The starting design was a 117-residue nanobody set against a DUF2262 domain-containing protein from Eubacteriales, possibly a single domain of it.

Target: MYNFTLDQFIHKKVIEINDRYPLFIFEENVTLMIECSWRLRDNETIVVGCSEYNSKETHKKTHKKLLDLLKGQAIQHIECIPPVSDLLIHFSNGLYLELFSNSTEYESWTLADEKGFQLVSAPGGKVCFFE

Starting nanobody: QVQLVESGGGLVQAGGSLRLSCAASGIDERPDLHAWYRQDPGKQRALVARINSGFRIYYDDSVKGRFTISRDNAKNTVHLQMNSLKPEDTAVYYCNALDFSDSKAYWGQGTQVTVSS

A model of the two together, with the target as the first chain:
């Protein structure tokens, strides 16, 4: 069991998704920076894939689809998954965002607020909590 | 023991520029210098900009397009170039570093930025 809670993020809505990494911005300037493999799925199907997001030819339309599906959706469940800090987010429209930590050298994702809270999937998949 | 030292603050007129710098000092550890926060009088500290070790960047909307964060991993420094400054940018600015080996965060003592109209 981790020594932190993610309950404070329940019900926060997606305000914006920057098309870089992507970078999610939730209510109250909570941010999720994604630097690893990921997918958006429903119960049966991958709906948005990071492969298409990271492809020059398909990035723009894939980002638009991601934003259209998630803007305004609230976090219903969020869970950091041992042993290597994968992240699962279940949204109010029934979609699941799954992050797969995949780096030995870099952060895979960072969840942060504006006040100094930071939860980081650090190199190697160690989860580091800061406040 | 690690200490973070900010520099580059001061008094400047609206429309002016400042460059903040932060470096770590310490014997055994090189924490990851990655962010600038600011604190207005009577308010909580707020994130201004963040740059991860892979150079992925976040800016608060109030500074986007005016401020530029950068880092030098070899020198373990982080910088904030602040252009087109406004009186509402007046605050104490703090750099932040993270040490992933022990999950400790480090903060500097702050540098005052004052923007006069």
């Amino acid at each position: 069991m981790y020594n932190f809670t993610l309950d404070q993020f329940i019900h926060k809505k997606v305000i914006e998704i920057n098309d870089r990494y992507p970078l999610f911005i939730f209510e109250e300037n909570v941010t999720l920076m994604i630097e690893c493999s990921w997918r958006l799925r429903d119960n049966e199907t991958i709906v948005v894939g990071c492969s298409e997001y990271n492809s020059k030819e398909t990035h723009k339309k894939t980002h638009k689809k991601l934003l259209d599906l998630l803007k305004g959706q609230a976090i219903q469940h969020i869970e950091c998954i041992p042993p290597v800090s994968d992240l699962l987010i279940h949204f109010s429209n029934g979609l699941y965002l799954e992050l797969f930590s995949n780096s030995t050298e870099y952060e895979s994702w960072t969840l942060a607020d504006e006040k100094g809270f930071q939860l980081v999937s650090a190199p190697g998949g160690k989860v580091c909590f800061f406040e | 023991q690690v200490q973070l030292v900010e520099s580059g603050g001061g008094l400047v007129q609206a429309g002016g520029s400042l460059r903040l710098s932060c470096a770590a000092s310490g014997i055994d550890e090189r924490p990851d210098l990655h962010a600038w926060y600011r604190q207005d009088p009577g308010k909580q500290r707020a994130l201004v900009a963040r740059i991860n070790s892979g150079f992925r960047i976040y800016y608060d909307d109030s500074v986007k397009g005016r401020f530029t964060i950068s880092r030098d991993n070899a020198k373990n420094t982080v910088h904030l170039q602040m252009n087109s400054l406004k009186p509402e940018d007046t605050a104490v600015y703090y750099c932040n570093a993270l040490d992933f080996s022990d999950s400790k965060a480090y903060w500097g003592q702050g540098t005052q930025v004052t923007v006069s109209s």

Residues are numbered sequentially along each chain, not by an antibody scheme. The binder's CDR2 lay against target Y21, L23, T31, M33, E35 and E107. Its CDR3 covered a largely hydrophobic patch, with F100 touching target E107, V120, A122, P123, C128 and F130. Framework residues Y37, Q44 and L47 met the target loop from E114 to G116.

Every structure and effect on binding here came from prediction, so each is a plausible estimate rather than a measurement. Each variant was built on, and compared with, the best design so far, called the template.

## Variant 1: N52V+Y58N

In the binder's CDR2, N52 hydrogen-bonded to target E35 and rested against E107, while Y58 lay on target L23 and T31. The variant ranked far lower, and no reliable pose emerged. Valine cannot make that side-chain hydrogen bond and asparagine covers less surface than tyrosine, so either mutation could have been responsible.

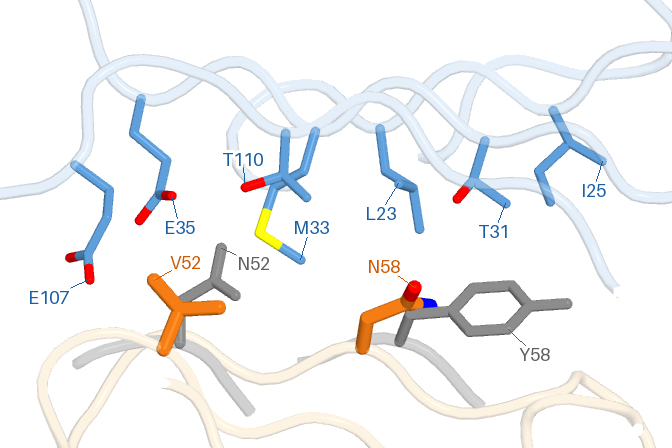
N52V+Y58N near target L23, T31, E35 and E107, with old side chains in gray, new ones in orange and target residues in blue. Each close-up shows one of several predicted models, with close polar atoms joined by dashes; the discussion ignores those that don't recur across predictions.

## Variant 2: N52R+L98Q

Binder N52 sat by target E35 and E107, and L98 in CDR3 leaned on target Q118 and F130. This pair was a far poorer predicted binder, with no trustworthy pose. Arginine may have been too long despite the acidic neighbors, or glutamine too polar for F130.

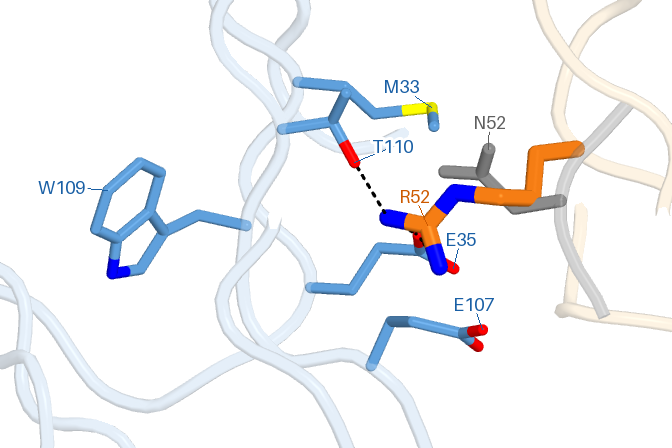
N52R beside target M33, E35 and E107.

## Variant 3: R56Y

R56 in CDR2 stretched across target Y21, M33 and E35. Tyrosine was predicted to weaken binding. It kept only the contact with Y21, and binder Y37 came away from target G116. In this template, the rigid ring apparently covered the site less well than a flexible, positive side chain.

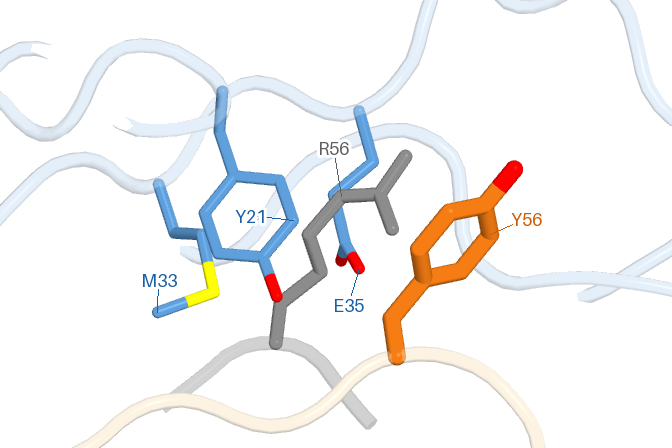
R56Y with target Y21, M33 and E35.

## Variant 4: L98E

Binder L98 touched target Q118 and F130. With glutamate there, the design ranked lower. E98 still met F130 and hydrogen-bonded to Q118, but binder N96 lost its own bond to Q118, and binder S53 its backbone bond to target E107. The new bond probably did not repay the cost of placing a charge against an aromatic ring.

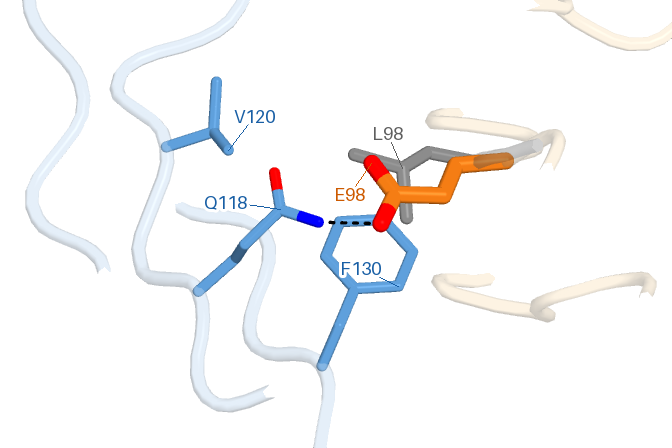
L98E with target Q118, V120 and F130.

## Variant 5: S101T

S101 in CDR3 made a backbone hydrogen bond with target K126. The ranking stayed about the same. Threonine kept that bond, as expected for a main-chain contact. Binder Y37 lost its contact with target G116, and L47 its backbone bond to E114, without evident cost.

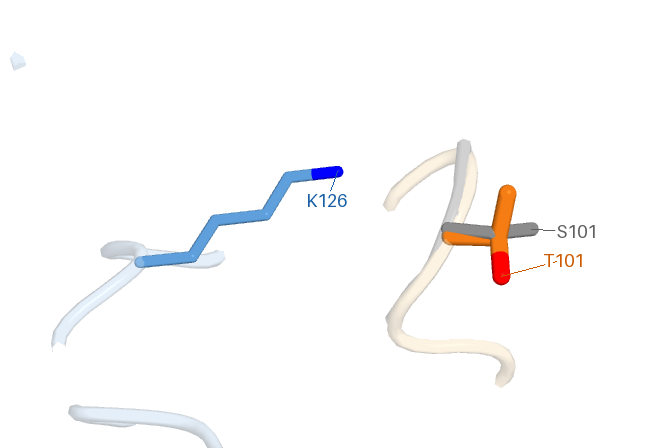
S101T next to target K126.

## Variant 6: L98F+S103H

Binder L98 lay against target Q118 and F130, whereas S103 only grazed K126, C128, F129 and F130. Together the mutations were predicted to weaken binding greatly, and the binder could not be placed with confidence. Either ring may have crowded the space under CDR3.

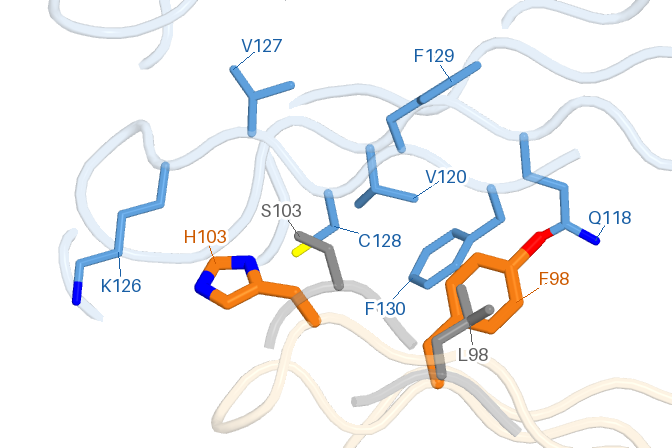
L98F+S103H near target Q118, V120, C128 and F130.

## Variant 7: N96M+S103K

In CDR3, N96 hydrogen-bonded to target Q118, and S103 brushed the strand around C128. The result was a poorer predicted binder. M96 scarcely reached Q118, and K103 remained peripheral. Binder Y37 left target G116, and S53 lost its backbone bond to E107. Giving up the Q118 bond for little in return may explain the drop, though neither mutation was tested alone.

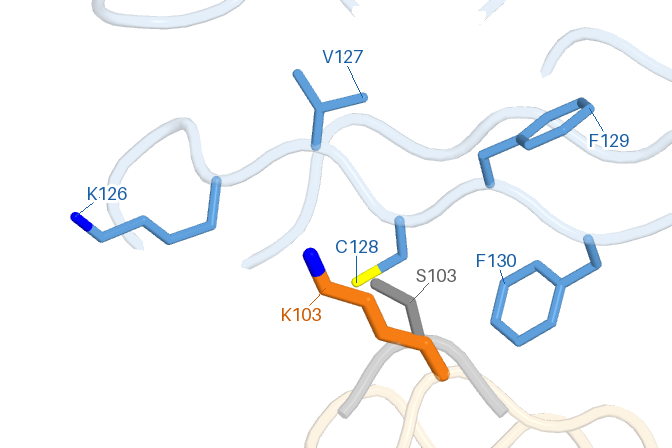
S103K along target K126 to F130.

## Variant 8: R50S

R50 in CDR2 hydrogen-bonded to target T31. Shortening it to serine made the design rank lower. S50 held no lasting contact with the target, binder S53 lost its backbone bond to E107, and F100 slipped off target P123. Arginine's reach seemed necessary to bridge the gap.

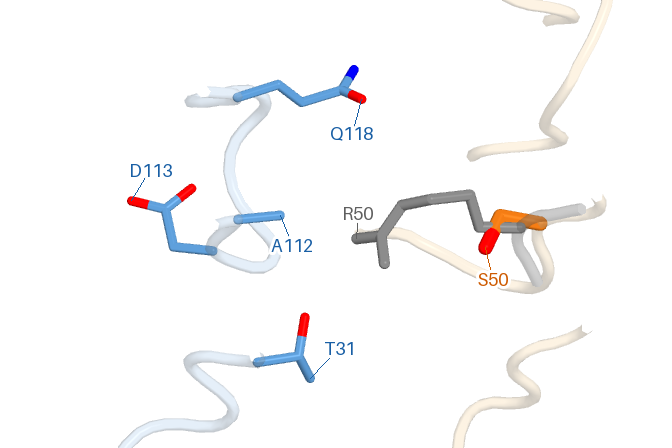
R50S near target T31, A112, D113 and Q118.

## Variant 9: S53H

Binder S53 hydrogen-bonded to target E107 through both backbone and side chain. Histidine left predicted binding essentially unchanged. It lacked the backbone bond but still hydrogen-bonded to E107 and lay against it, which looked like an even trade.

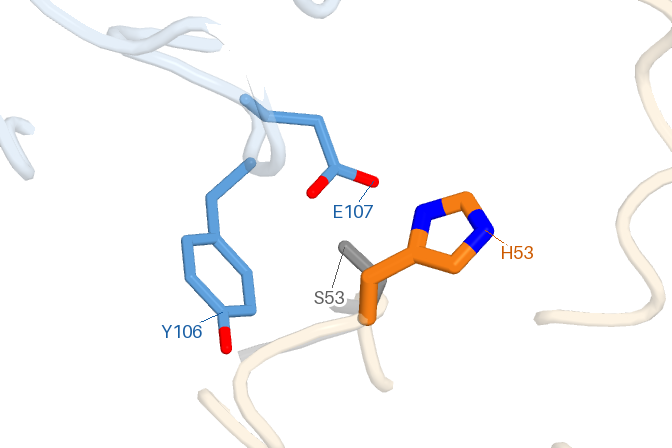
S53H beside target Y106 and E107.

## Variant 10: G54R+K104T

G54 in CDR2 hardly touched target Y106 and E107, and K104 in CDR3 only skimmed target F130. This variant ranked higher and became the template.

R54 now lay against Y106, while T104 remained marginal. The gain came even though binder S53 lost its backbone bond to E107, N96 its bond to Q118, and F100 its contact with P123. Arginine suits an aromatic ring in acidic surroundings, making G54R the likelier contributor, but the two mutations were never separated.

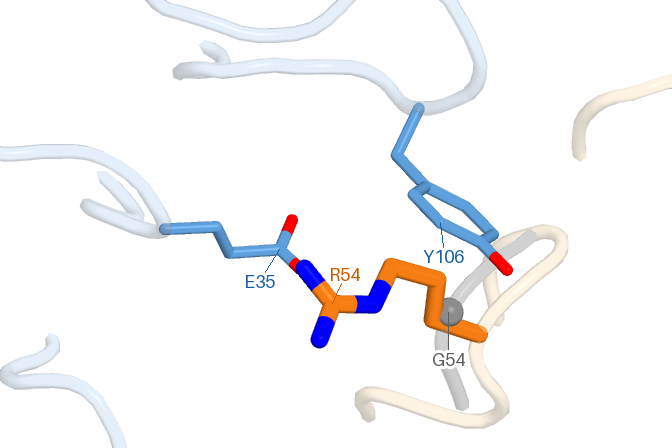
G54R with target E35 and Y106.

## Variant 11: R54K+S101K

Binder R54 rested on target Y106, and S101 made its backbone bond with target K126. The two lysines gave a poorer predicted binder. Yet both contacts survived, K54 added a salt bridge to target E35, and binder N52 gained a hydrogen bond to E107. The contacts did not explain the decline. Arginine's flat end may suit Y106 better, or K101 may have been repelled by K126.

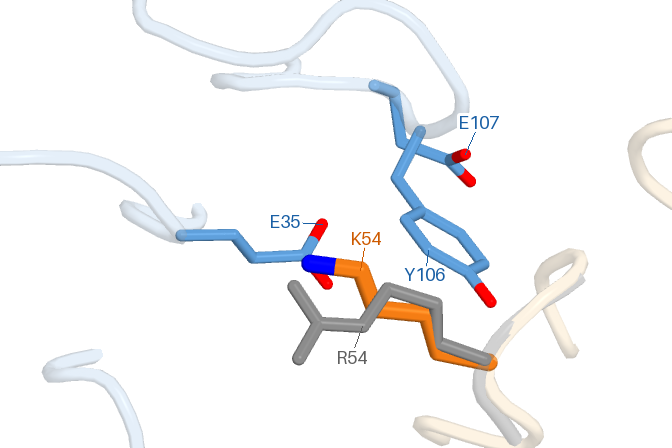
R54K with target E35, Y106 and E107.

## Variant 12: N52T

Binder N52 hydrogen-bonded to target E35 and touched E107. Threonine was predicted to strengthen binding, and it joined G54R+K104T in the template.

T52 kept the hydrogen bond and settled against E35 itself. The S53 backbone bond to E107, the N96 bond to Q118 and the F100 contact with P123 all returned. Binder R50 gave up its bond to T31, and R56 a salt bridge it had made with E35 in the previous template. A compact side chain that could still donate a hydrogen bond probably let both loops seat better. Valine, tried earlier alongside another mutation, has a similar shape but no hydroxyl.

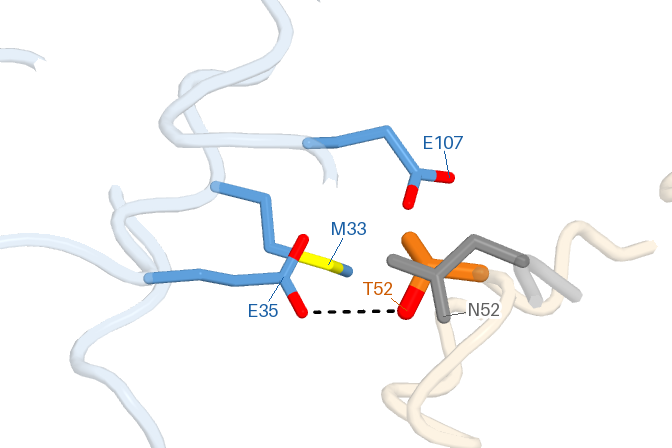
N52T with target M33, E35 and E107.

## Variant 13: S53R+R56Y

Binder S53 was hydrogen-bonded to target E107, and R56 spanned target Y21, M33 and E35. The pair ranked about level with the template. R53 kept the backbone bond and lay along E107. Unlike in variant 3, Y56 retained the contacts with M33 and E35 as well as Y21, suggesting that tyrosine's fit depended on its neighbors.

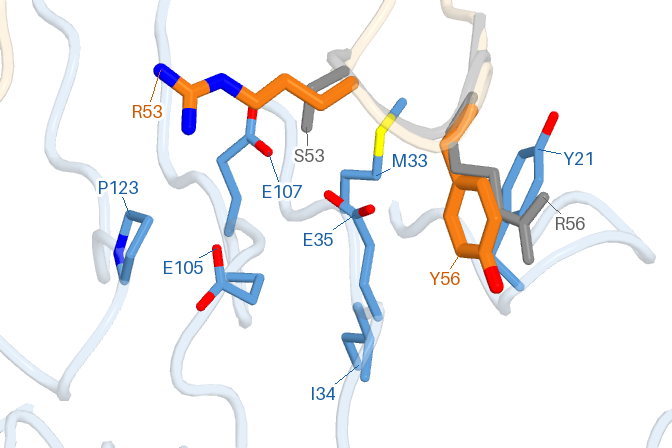
S53R+R56Y near target Y21, M33, E35 and E107.

## Variant 14: S53R

Here the mutation of binder S53, the partner of target E107, was made alone. Predicted binding again hardly moved. Arginine kept the backbone bond and replaced the side-chain bond with packing, forming no salt bridge. By comparison with variant 13, R56Y was also roughly neutral once R53 was present on this template.

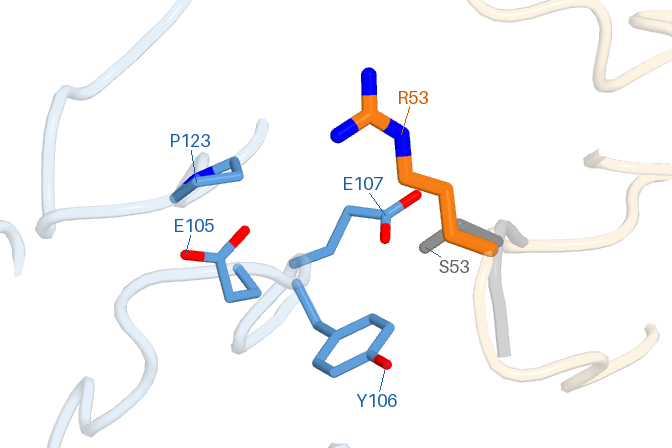
S53R near target E105, Y106, E107 and P123.

## Variant 15: R54P+D99E

In this template, binder R54 lay on target Y106 and hydrogen-bonded to the backbone of E35, while D99 in CDR3 had only glancing contact with target F130. The variant ranked far lower, and the pose shifted.

P54 made no persistent contact, and E99 stayed marginal. Binder T52 switched its hydrogen bond from E35 to E107, and Y37 lost a bond to target Q118. New salt bridges from binder R50 to E35 and E107 did not compensate. Proline probably did the damage by removing arginine's contacts and constraining CDR2, although D99E could have contributed.

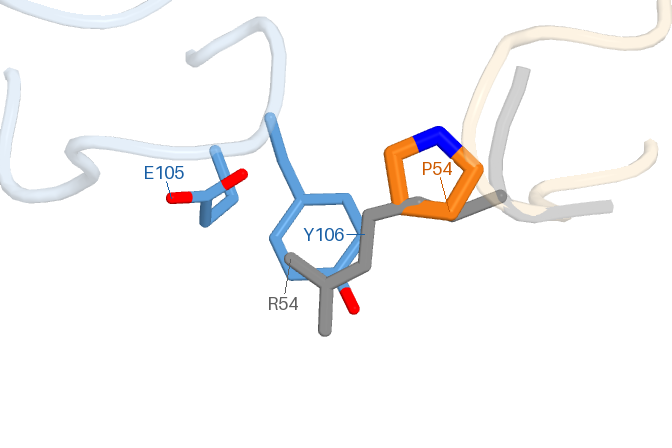
R54P near target E105 and Y106, with the old binder laid onto the new pose.

## Variant 16: H34M

H34 in CDR1 made only faint contact with target Q118. Methionine was predicted to weaken binding. It had no steady target contact, and binder N96 lost its bond to Q118. Binder R30 gained a bond to the backbone of target E105, and D32 moved away from the like-charged E107, but neither offset the loss. Histidine may have helped organize the polar groups around Q118.

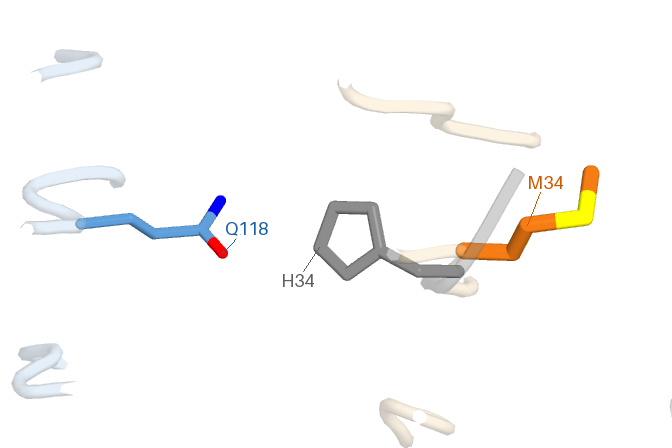
H34M near target Q118.

## The final design and what the predictions favor

The best design was variant 12, carrying N52T+G54R+K104T. It ranked far higher than the start, and its predicted interface was moderately confident.

Final nanobody: QVQLVESGGGLVQAGGSLRLSCAASGIDERPDLHAWYRQDPGKQRALVARITSRFRIYYDDSVKGRFTISRDNAKNTVHLQMNSLKPEDTAVYYCNALDFSDSTAYWGQGTQVTVSS

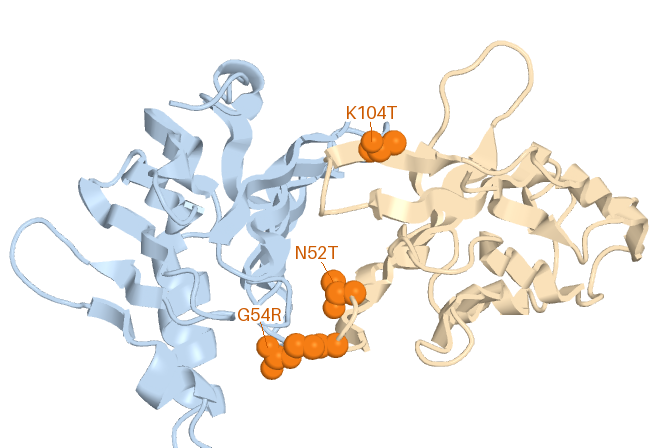
The final complex, with the target in pale blue, the binder in pale orange and the side chains that differ from the start as orange spheres.

Around target E35, Y106 and E107, the predictions favor a small hydrogen-bond donor at binder position 52 and arginine at 54, though the latter arrived together with K104T. Position 53 accepted serine, histidine or arginine. R56 covered target Y21, M33 and E35 more dependably than tyrosine, and Y58 supplied an aromatic face for L23 and T31.

At target Q118, the predictions favor polar partners: the final design bonded to it through binder Y37, N96 and a long R50, and H34 seemed worth keeping. For the patch around target F130, they favor leucine at binder position 98. F100 spanned that patch but was never varied, nor were the framework contacts with target E114 to G116.

The predictions argue against shortening R50, putting glutamate at 98 or replacing H34 with methionine. Proline at 54, methionine at 96 and bulky residues at 52, 98 or 103 are also suspect, but were seen only in paired mutations. Extra salt bridges were no guarantee of stronger predicted binding, since variants 11 and 15 gained them and still ranked lower.